Target: P27 family phage terminase small subunit, from Bacillales (the sequence may be a single domain of it): MAKPSRKAQDELIQKEIDRINSIFINLPENKREVAKELIERIAFMTIQLEILEETIKTKGPTYLFKQGNQKMLIENPAQKSYNTTMNRYTSAYDKLFTLIDKLNEKNSDEDETEDI
Starting binder, a minibinder of 80 residues: SRAQQRAIVDMLRDLVERVGPRNGIDASPLEDPDNVTREDIREIIRLLRDRLRAIDDPNDRSILRVGIRQGRYAYRLLAQ

Structure prediction before any mutation:
């Protein structure tokens, strides 16, 4: 599977932005502005994680690297990027849901969800 | 709305598929977002919490926590 072009990546990112926005369409205007930047960062990282996951699957955890006349087996650098991006991705999602939870505090008396 | 419900279920399924195979969590209850029930969501949340107690990989733990939050939101949306 080839890496998507920059145009294709932008389209995938926008599609993800639209999906996430549709989940939170009832946010108040001021909260939508804060959530907009979080949503855009989450969408970007989603696509980056997908690209990194494909690179790791395709090349494996190590691969042959040629430097000058030497060949050496190195760890796939995408694995480190993936771990770092995953942490940022989950942190951004956590912030987004924390924002959503604060909005729902006004309606907490009506919340039927138990901590399960 | 139905679009909101479908989107959050799709997001939850994507997350479970990203972390589930190596952690023994099956996303099949979420396969068709138009037919996912509140009970399906509750079961996924339960499975995610059970696995969170058992796994030690920090990336997987973070993903599972996000999944639990997505699940709670999905549960709330499916109520209305």
């Amino acid at each position: 599977m080839a890496k998507p072009s920059r145009k294709a990546q932008d389209e995938l990112i926008q599609k993800e932005i639209d999906r996430i926005n549709s989940i939170f369409i009832n946010l108040p205007e001021n909260k939508r502005e804060v959530a907009k930047e979080l949503i855009e960062r989450i969408a970007f990282m989603t696509i980056q994680l997908e690209i990194l996951e494909e690179t790791i699957k395709t090349k494996g955890p190590t691969y042959l690297f040629k430097q000058g006349n030497q060949k050496m087996l190195i760890e796939n650098p995408a694995q480190k990027s993936y771990n770092t991006t995953m942490n940022r991705y989950t942190s951004a999602y956590d912030k987004l849901f924390t924002l959503i939870d604060k909005l729902n505090e006004k309606n907490s008396d009506e919340d039927e969800t138990e901590d399960i | 709305s139905r679009a909101q419900q479908r989107a959050i279920v799709d997001m939850l399924r994507d997350l479970v598929e990203r972390v589930g195979p190596r952690n023994g969590i099956d996303a099949s209850p979420l396969e068709d977002p138009d037919n996912v029930t509140r009970e399906d969501i509750r079961e996924i949340i339960r499975l995610l919490r059970d696995r969170l107690r058992a796994i030690d990989d920090p990336n997987d733990r973070s993903i599972l926590r996000v999944g639990i939050r997505q699940g709670r939101y999905a549960y709330r949306l499916l109520a209305q």

Every structure and every effect described here is computed; no binding has been measured.

### Trial 1: A7L, N59V, Y73F

In the parent, here the starting design, Ala7 on helix 1 packs on the target's Ile23. Asn59, on helix 3, hydrogen-bonds to the target's Asn83 and packs on its Met86. Tyr73, also on helix 3, packs on target residues Ile23, Phe24, Phe97 and Ile100. Computed for A7L, N59V and Y73F together: tighter binding to the target. All three pass into the parent. Leu7 now reaches the target's Arg19 as well as Ile23, Val59 packs on Asn83 and Met86 without the hydrogen bond, and Phe73 keeps all four of its predecessor's contacts. A likely reason is the larger apolar surface at positions 7 and 59, though the three effects cannot be separated.

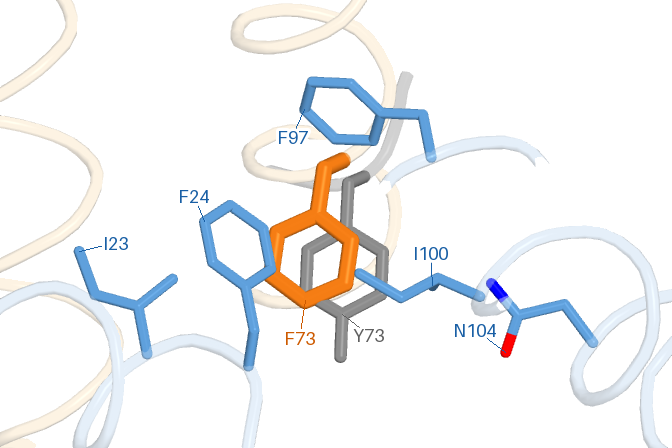
Close-up of Y73F, with the old side chain in gray, the new one in orange and the target's residues, chiefly Ile23, Phe24, Phe97 and Ile100, in blue. The close-ups each come from a single predicted structure, whose polar contacts are dashed; the text follows the consensus of the predictions, so the two can differ.

### Trial 2: V66L, L77E

Val66, on helix 3, packs on the target's Thr90 and Tyr93. Leu77, near the end of the same helix, has no lasting contact with the target. Carrying V66L and L77E, the binder is, in relation to the parent, improved in predicted binding, and both mutations are kept. Leu66 adds the target's Tyr89 and Phe97 to the two residues already touched, while Glu77 only grazes the target's Asn26. The longer apolar side chain probably fills more of this largely aromatic patch; any contribution from Glu77 remains unclear.

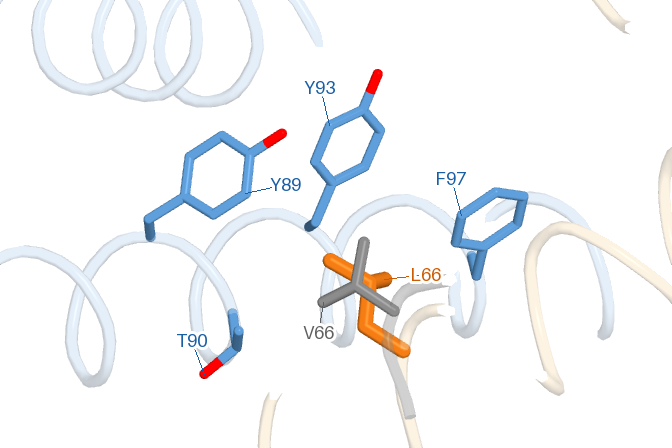
Close-up of V66L, with target residues Tyr89, Thr90, Tyr93 and Phe97.

### Trial 3: R69F, F73Y

Arg69, on helix 3, forms salt bridges with the target's Asp94 and Asp101, hydrogen-bonds to the backbone of Asp94 and to Thr98, and packs on Phe97. Phe73 packs on the target's Ile23, Phe24 and Phe97; F73Y restores the starting residue. In the R69F, F73Y variant, the predicted interaction with the target is greatly weakened, and the parent stands. The model no longer places the binder reliably, so no new contacts can be read. The loss of positive charge opposite two aspartates is the likelier cause, since the starting design was modelled with tyrosine at position 73.

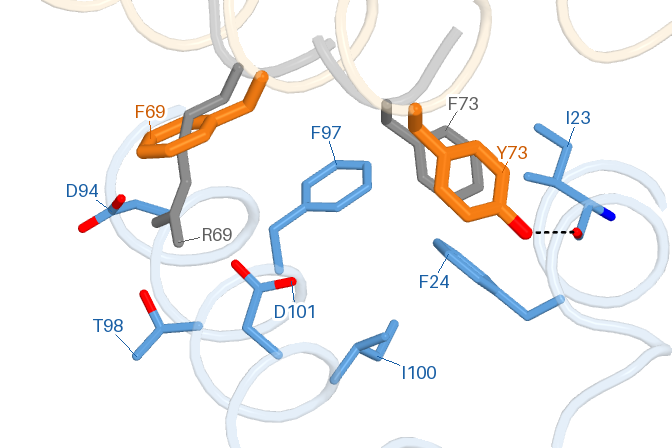
Close-up of R69F and F73Y, with target residues including Phe24, Asp94, Phe97 and Asp101.

### Trial 4: R18N, I63L, R69Q

Arg18, on helix 1, forms a salt bridge with the target's Glu53 and packs on Glu53 and Met86. Ile63, on helix 3, packs on the target's Met86 and Thr90. Arg69 holds the charged and polar contacts described in trial 3. R18N, I63L and R69Q in the binder, when compared with the parent, produce much looser predicted binding, and none is kept. Again the modelled placement is unreliable and shows no dependable contacts. Two positive charges that face target acids are removed at once, which probably matters, but the trial cannot divide the loss among its mutations.

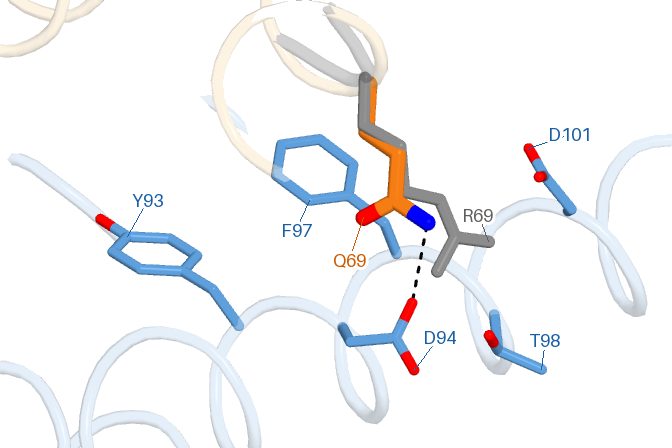
Close-up of R69Q, with target residues Tyr93, Asp94, Phe97, Thr98 and Asp101.

### Trial 5: D50S, S62A

Asp50, on helix 2, has no lasting contact with the target. Ser62, on helix 3, hydrogen-bonds to the target's Asn87 and Thr90 and packs on Thr90. Here D50S and S62A are examined. Predicted binding to the target is essentially unaffected by them, and the parent is retained. Ser50 is as free of the target as Asp50 was, and Ala62 keeps the packing on Thr90 but gives up both hydrogen bonds. Those bonds therefore seem to add little in the model, perhaps because the small side chain's packing survives.

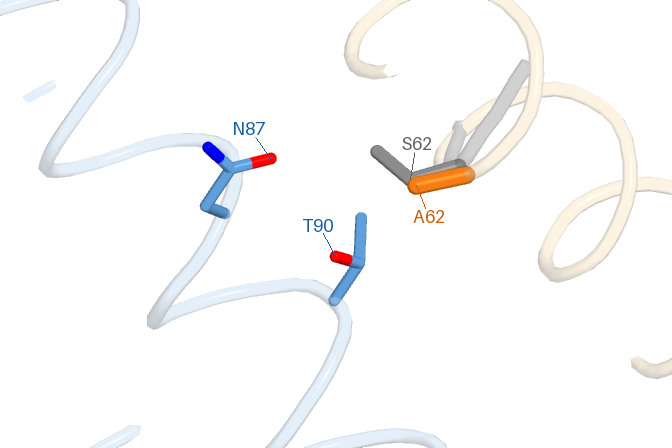
Close-up of S62A, with target residues Asn87 and Thr90.

### Trial 6: R42I, I63Q, Y75F

Arg42, on helix 2, just brushes the target's Glu114 and Ile116. Ile63 packs on the target's Met86 and Thr90, and Tyr75, late in helix 3, packs on its Ile116. Computed for R42I, I63Q and Y75F: much weaker binding to the target. The parent does not change. Ile42 has no lasting contact, Gln63 keeps Met86 but loses Thr90, and Phe75 leaves Ile116 for a slight touch on Glu112. A polar side chain in the apolar place of Ile63 is a plausible part of the cost, alongside the weakened contact with the target's tail.

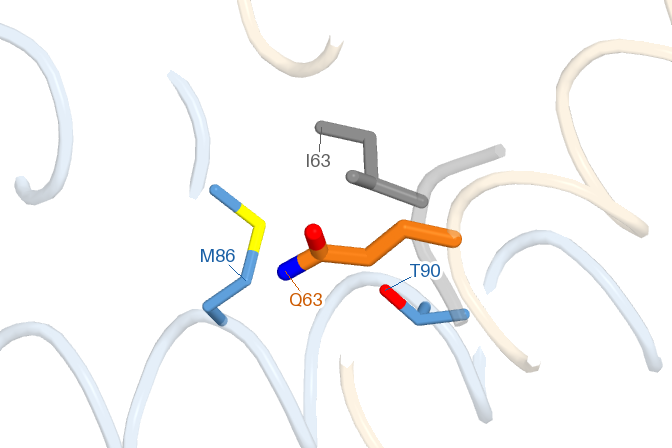
Close-up of I63Q, with target residues Met86 and Thr90.

### Trial 7: Q4S, R18Q, V59S

Gln4, at the start of helix 1, hydrogen-bonds to the backbone of the target's Ile23 and packs on Ile23 and Ile25. Arg18 has its salt bridge with the target's Glu53, and Val59 packs on its Asn83 and Met86. Carrying Q4S, R18Q and V59S, the binder is, in relation to the parent, severely impaired in predicted binding; none is adopted. Ser4 and Ser59 make only marginal contacts, and Gln18 exchanges the salt bridge for a hydrogen bond to the target's Tyr82. Shorter side chains and a lost charge probably act together.

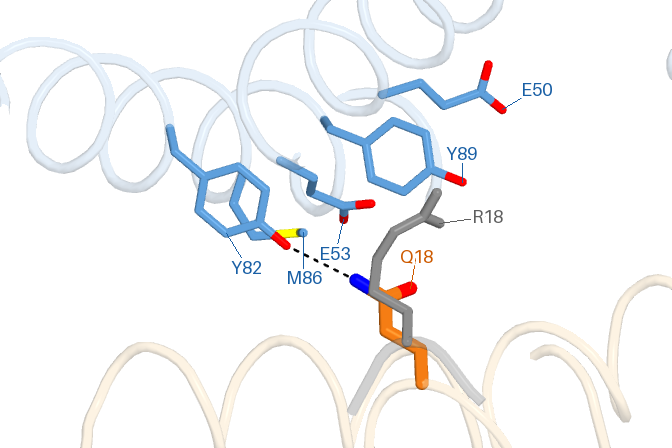
Close-up of R18Q, with target residues Glu50, Glu53, Tyr82, Met86 and Tyr89.

### Trial 8: L7Q, F73M

Leu7 packs on the target's Arg19, Ser22 and Ile23, and Phe73 on its Ile23, Phe24 and Phe97. In the L7Q, F73M variant, the predicted interaction with the target is greatly weakened, and the parent carries on. Gln7 retains only Arg19, whereas Met73 still packs on the same three residues as phenylalanine. The polar glutamine is poorly suited to apolar Ile23, and methionine lacks an aromatic ring to set against Phe24 and Phe97; either could contribute.

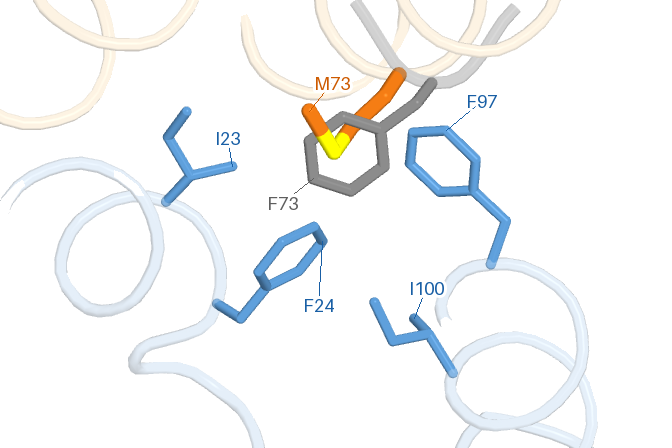
Close-up of F73M, with target residues Ile23, Phe24, Phe97 and Ile100.

### Trial 9: D10A, I63M, Q70L

Asp10, on helix 1, barely meets the target's Arg19. Ile63 packs on the target's Met86 and Thr90, and Gln70, on helix 3, packs on its Phe97. D10A, I63M and Q70L in the binder, when compared with the parent, produce looser predicted binding, so all three are dropped. Ala10 and Leu70 touch the same target residues as before, but Met63 loses Thr90. That lost contact may explain part of the decline, as may the removal of a negative charge near Arg19.

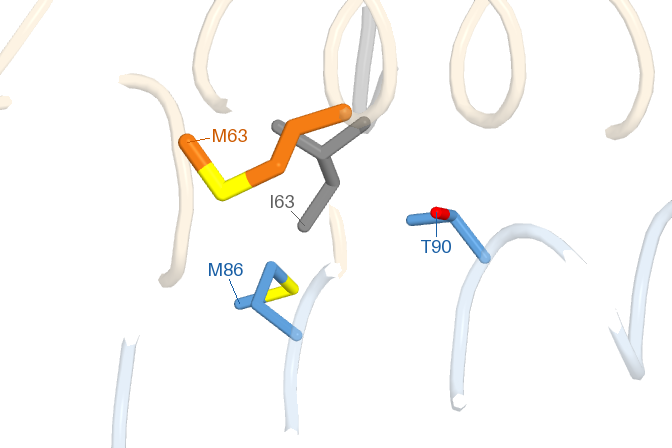
Close-up of I63M, with target residues Met86 and Thr90.

### Trial 10: V59S, R69Q

Val59 packs on the target's Asn83 and Met86; Arg69 bridges its Asp94 and Asp101. Here V59S and R69Q are examined. Predicted binding to the target is strongly diminished by them, and the parent remains. Ser59 only skims the target's Asn87. Gln69 keeps a hydrogen bond to Asp94 and the packing on Phe97, but has no salt bridge. Neutral glutamine cannot replace arginine's charge, and serine offers less apolar surface than valine, so both changes probably hurt.

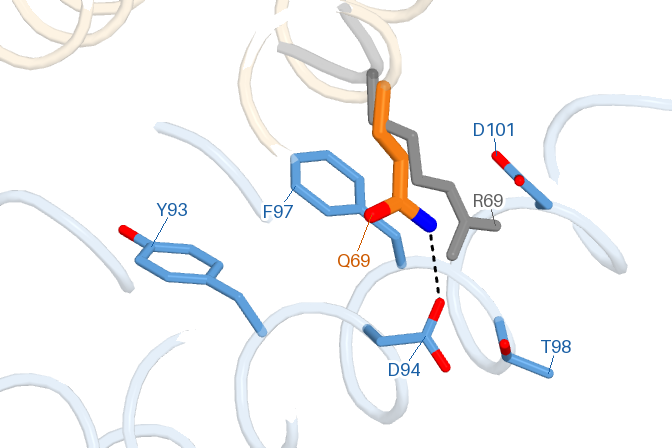
Close-up of R69Q beside the target's Tyr93, Asp94, Phe97, Thr98 and Asp101.

### Trial 11: L66V, R69Q

Leu66 packs on the target's Tyr89, Thr90, Tyr93 and Phe97, and L66V returns the starting residue. Arg69 is as in trial 10. Computed for L66V and R69Q: much weaker binding to the target, and neither is carried forward. Val66 loses Tyr89 and Phe97 while touching Asp94, and Gln69 keeps only its packing on Phe97. The lost charge is a likely contributor, together with the smaller side chain at position 66.

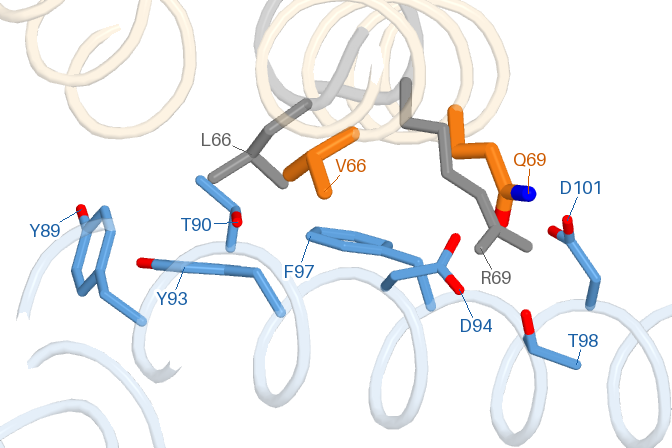
Close-up of R69Q and L66V, with target residues including Tyr89, Tyr93, Asp94, Phe97 and Asp101.

### Trial 12: M11Q, Q70F

Met11, on helix 1, packs on the target's Ile23 and Tyr93; Gln70 packs on its Phe97. Carrying M11Q and Q70F, the binder is, in relation to the parent, improved in predicted binding, and both mutations join the parent. Gln11 hydrogen-bonds to the target's Arg19 and still packs on Ile23, while Phe70 packs on Ile23, Tyr93 and Phe97. An aromatic ring suits this apolar, aromatic surface, which may be the main gain, although the pair was not separated.

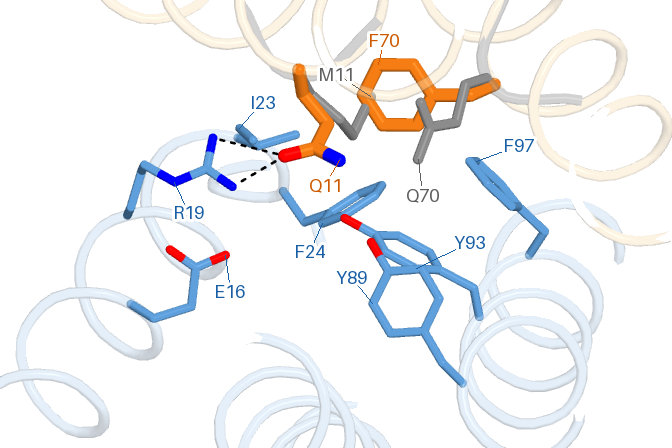
Close-up of M11Q and Q70F, with target residues including Arg19, Ile23, Tyr93 and Phe97.

### Trial 13: A3E, P29A

Ala3, at the start of helix 1, and Pro29, in a loop, both lie away from the target. In the A3E, P29A variant, the predicted interaction with the target is preserved, and the parent is left as it was. Neither Glu3 nor Ala29 gains a lasting contact, which fits the flat result.

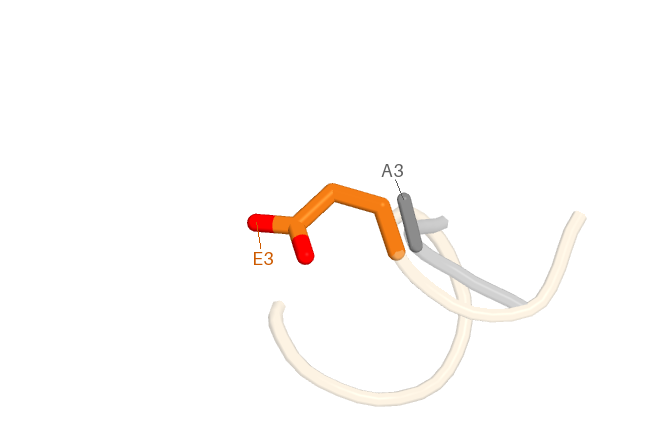
Close-up of A3E, with no target residue near enough to be drawn.

### Trial 14: L78I, Q80N

Leu78, near the end of helix 3, and Gln80, the last residue, have no lasting contact with the target. L78I and Q80N in the binder, when compared with the parent, produce about equivalent predicted binding, and the parent is not replaced. Ile78 and Asn80 are likewise clear of the target, and both swaps are chemically mild.

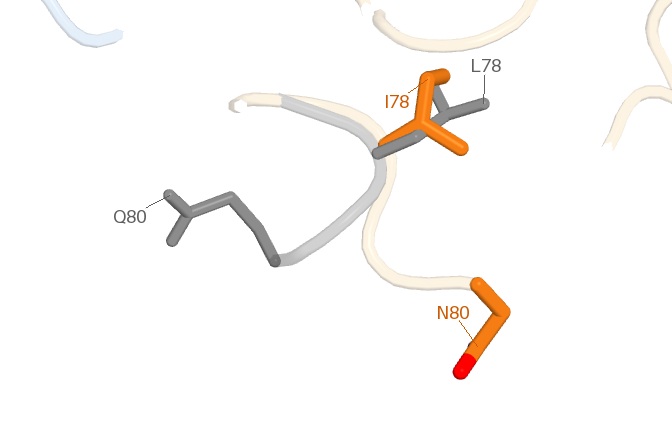
Close-up of Q80N and L78I, the old binder laid onto the new pose, with no target residue near enough to be drawn.

### Trial 15: V59A, R76F, E77I

Val59 packs on the target's Asn83 and Met86. Arg76, on helix 3, makes no lasting contact, and Glu77 only grazes the target's Asn26. Here V59A, R76F and E77I are examined. Predicted binding to the target is diminished by them, and the parent holds. Ala59 slightly touches Asn87 instead of packing, Phe76 finds no contact, and Ile77 does no more than Glu77 did. The smaller side chain at position 59 is a reasonable suspect, though not an isolated one.

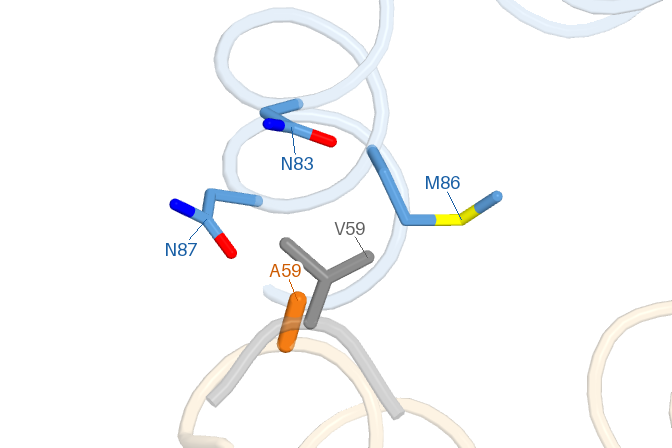
Close-up of V59A, with target residues Asn83, Met86 and Asn87.

### Trial 16: P29A, D56T, A79P

Pro29 and Asp56, both in loops, and Ala79, at the end of helix 3, are all without lasting target contacts. Computed for P29A, D56T and A79P: practically unaltered binding to the target, so the parent is kept. The new residues do not meet the target either, consistent with positions outside the interface.

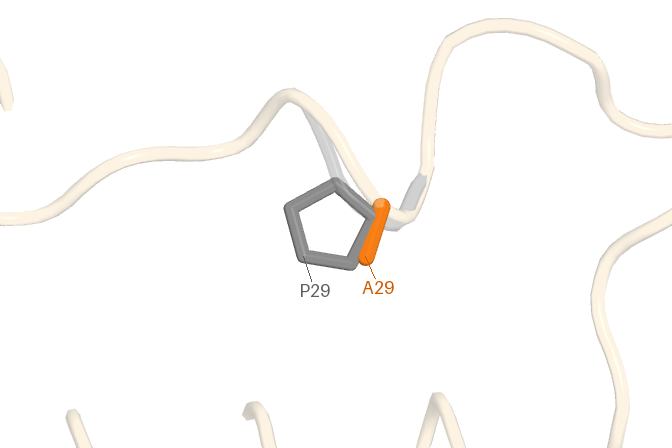
Close-up of P29A, with no target residue near enough to be drawn.

### What this target wants from a binder

The best design is the parent left by trial 12, with A7L, M11Q, N59V, V66L, Q70F, Y73F and L77E. It is predicted to bind far better than the starting design.
Final binder: SRAQQRLIVDQLRDLVERVGPRNGIDASPLEDPDNVTREDIREIIRLLRDRLRAIDDPVDRSILRLGIRFGRFAYRELAQ

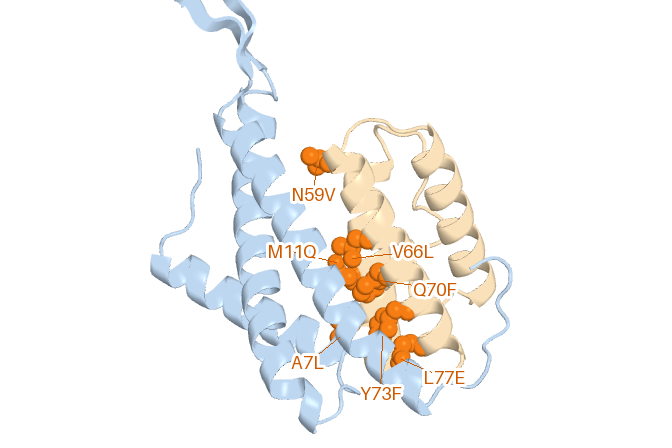
The whole final complex, with the target in pale blue, the binder in pale orange and the side chains changed from the start as orange spheres.

The predictions favor a helix 3 that presents apolar and aromatic side chains to the target's Ile23, Met86, Tyr89, Tyr93 and Phe97. Leucine at 66 and phenylalanine at 70 and 73 serve this surface in the best design. Valine at 59 and isoleucine at 63 suit the area around Met86: every replacement tried there accompanies a loss, though never alone. On helix 1, leucine at 7 covers Ile23, and glutamine at 4 and 11 adds polar contacts beside it.

Charge matters as well. Arginine at 69 faces Asp94 and Asp101, and all four trials that remove it are predicted to be far worse, always with another mutation present. Arginine at 18, opposite Glu53, is probably useful for the same reason, on thinner evidence. Near the target's Ile116, Arg49, Arg72 and Tyr75 supply contacts, but only Tyr75 was varied, and not by itself.

The predictions therefore advise against neutral side chains at 69, and against small or polar ones at 59. Serine or alanine appears equally acceptable at 62, and positions without target contact, such as 3, 29, 56, 78, 79 and 80, offer little to gain from the substitutions tried.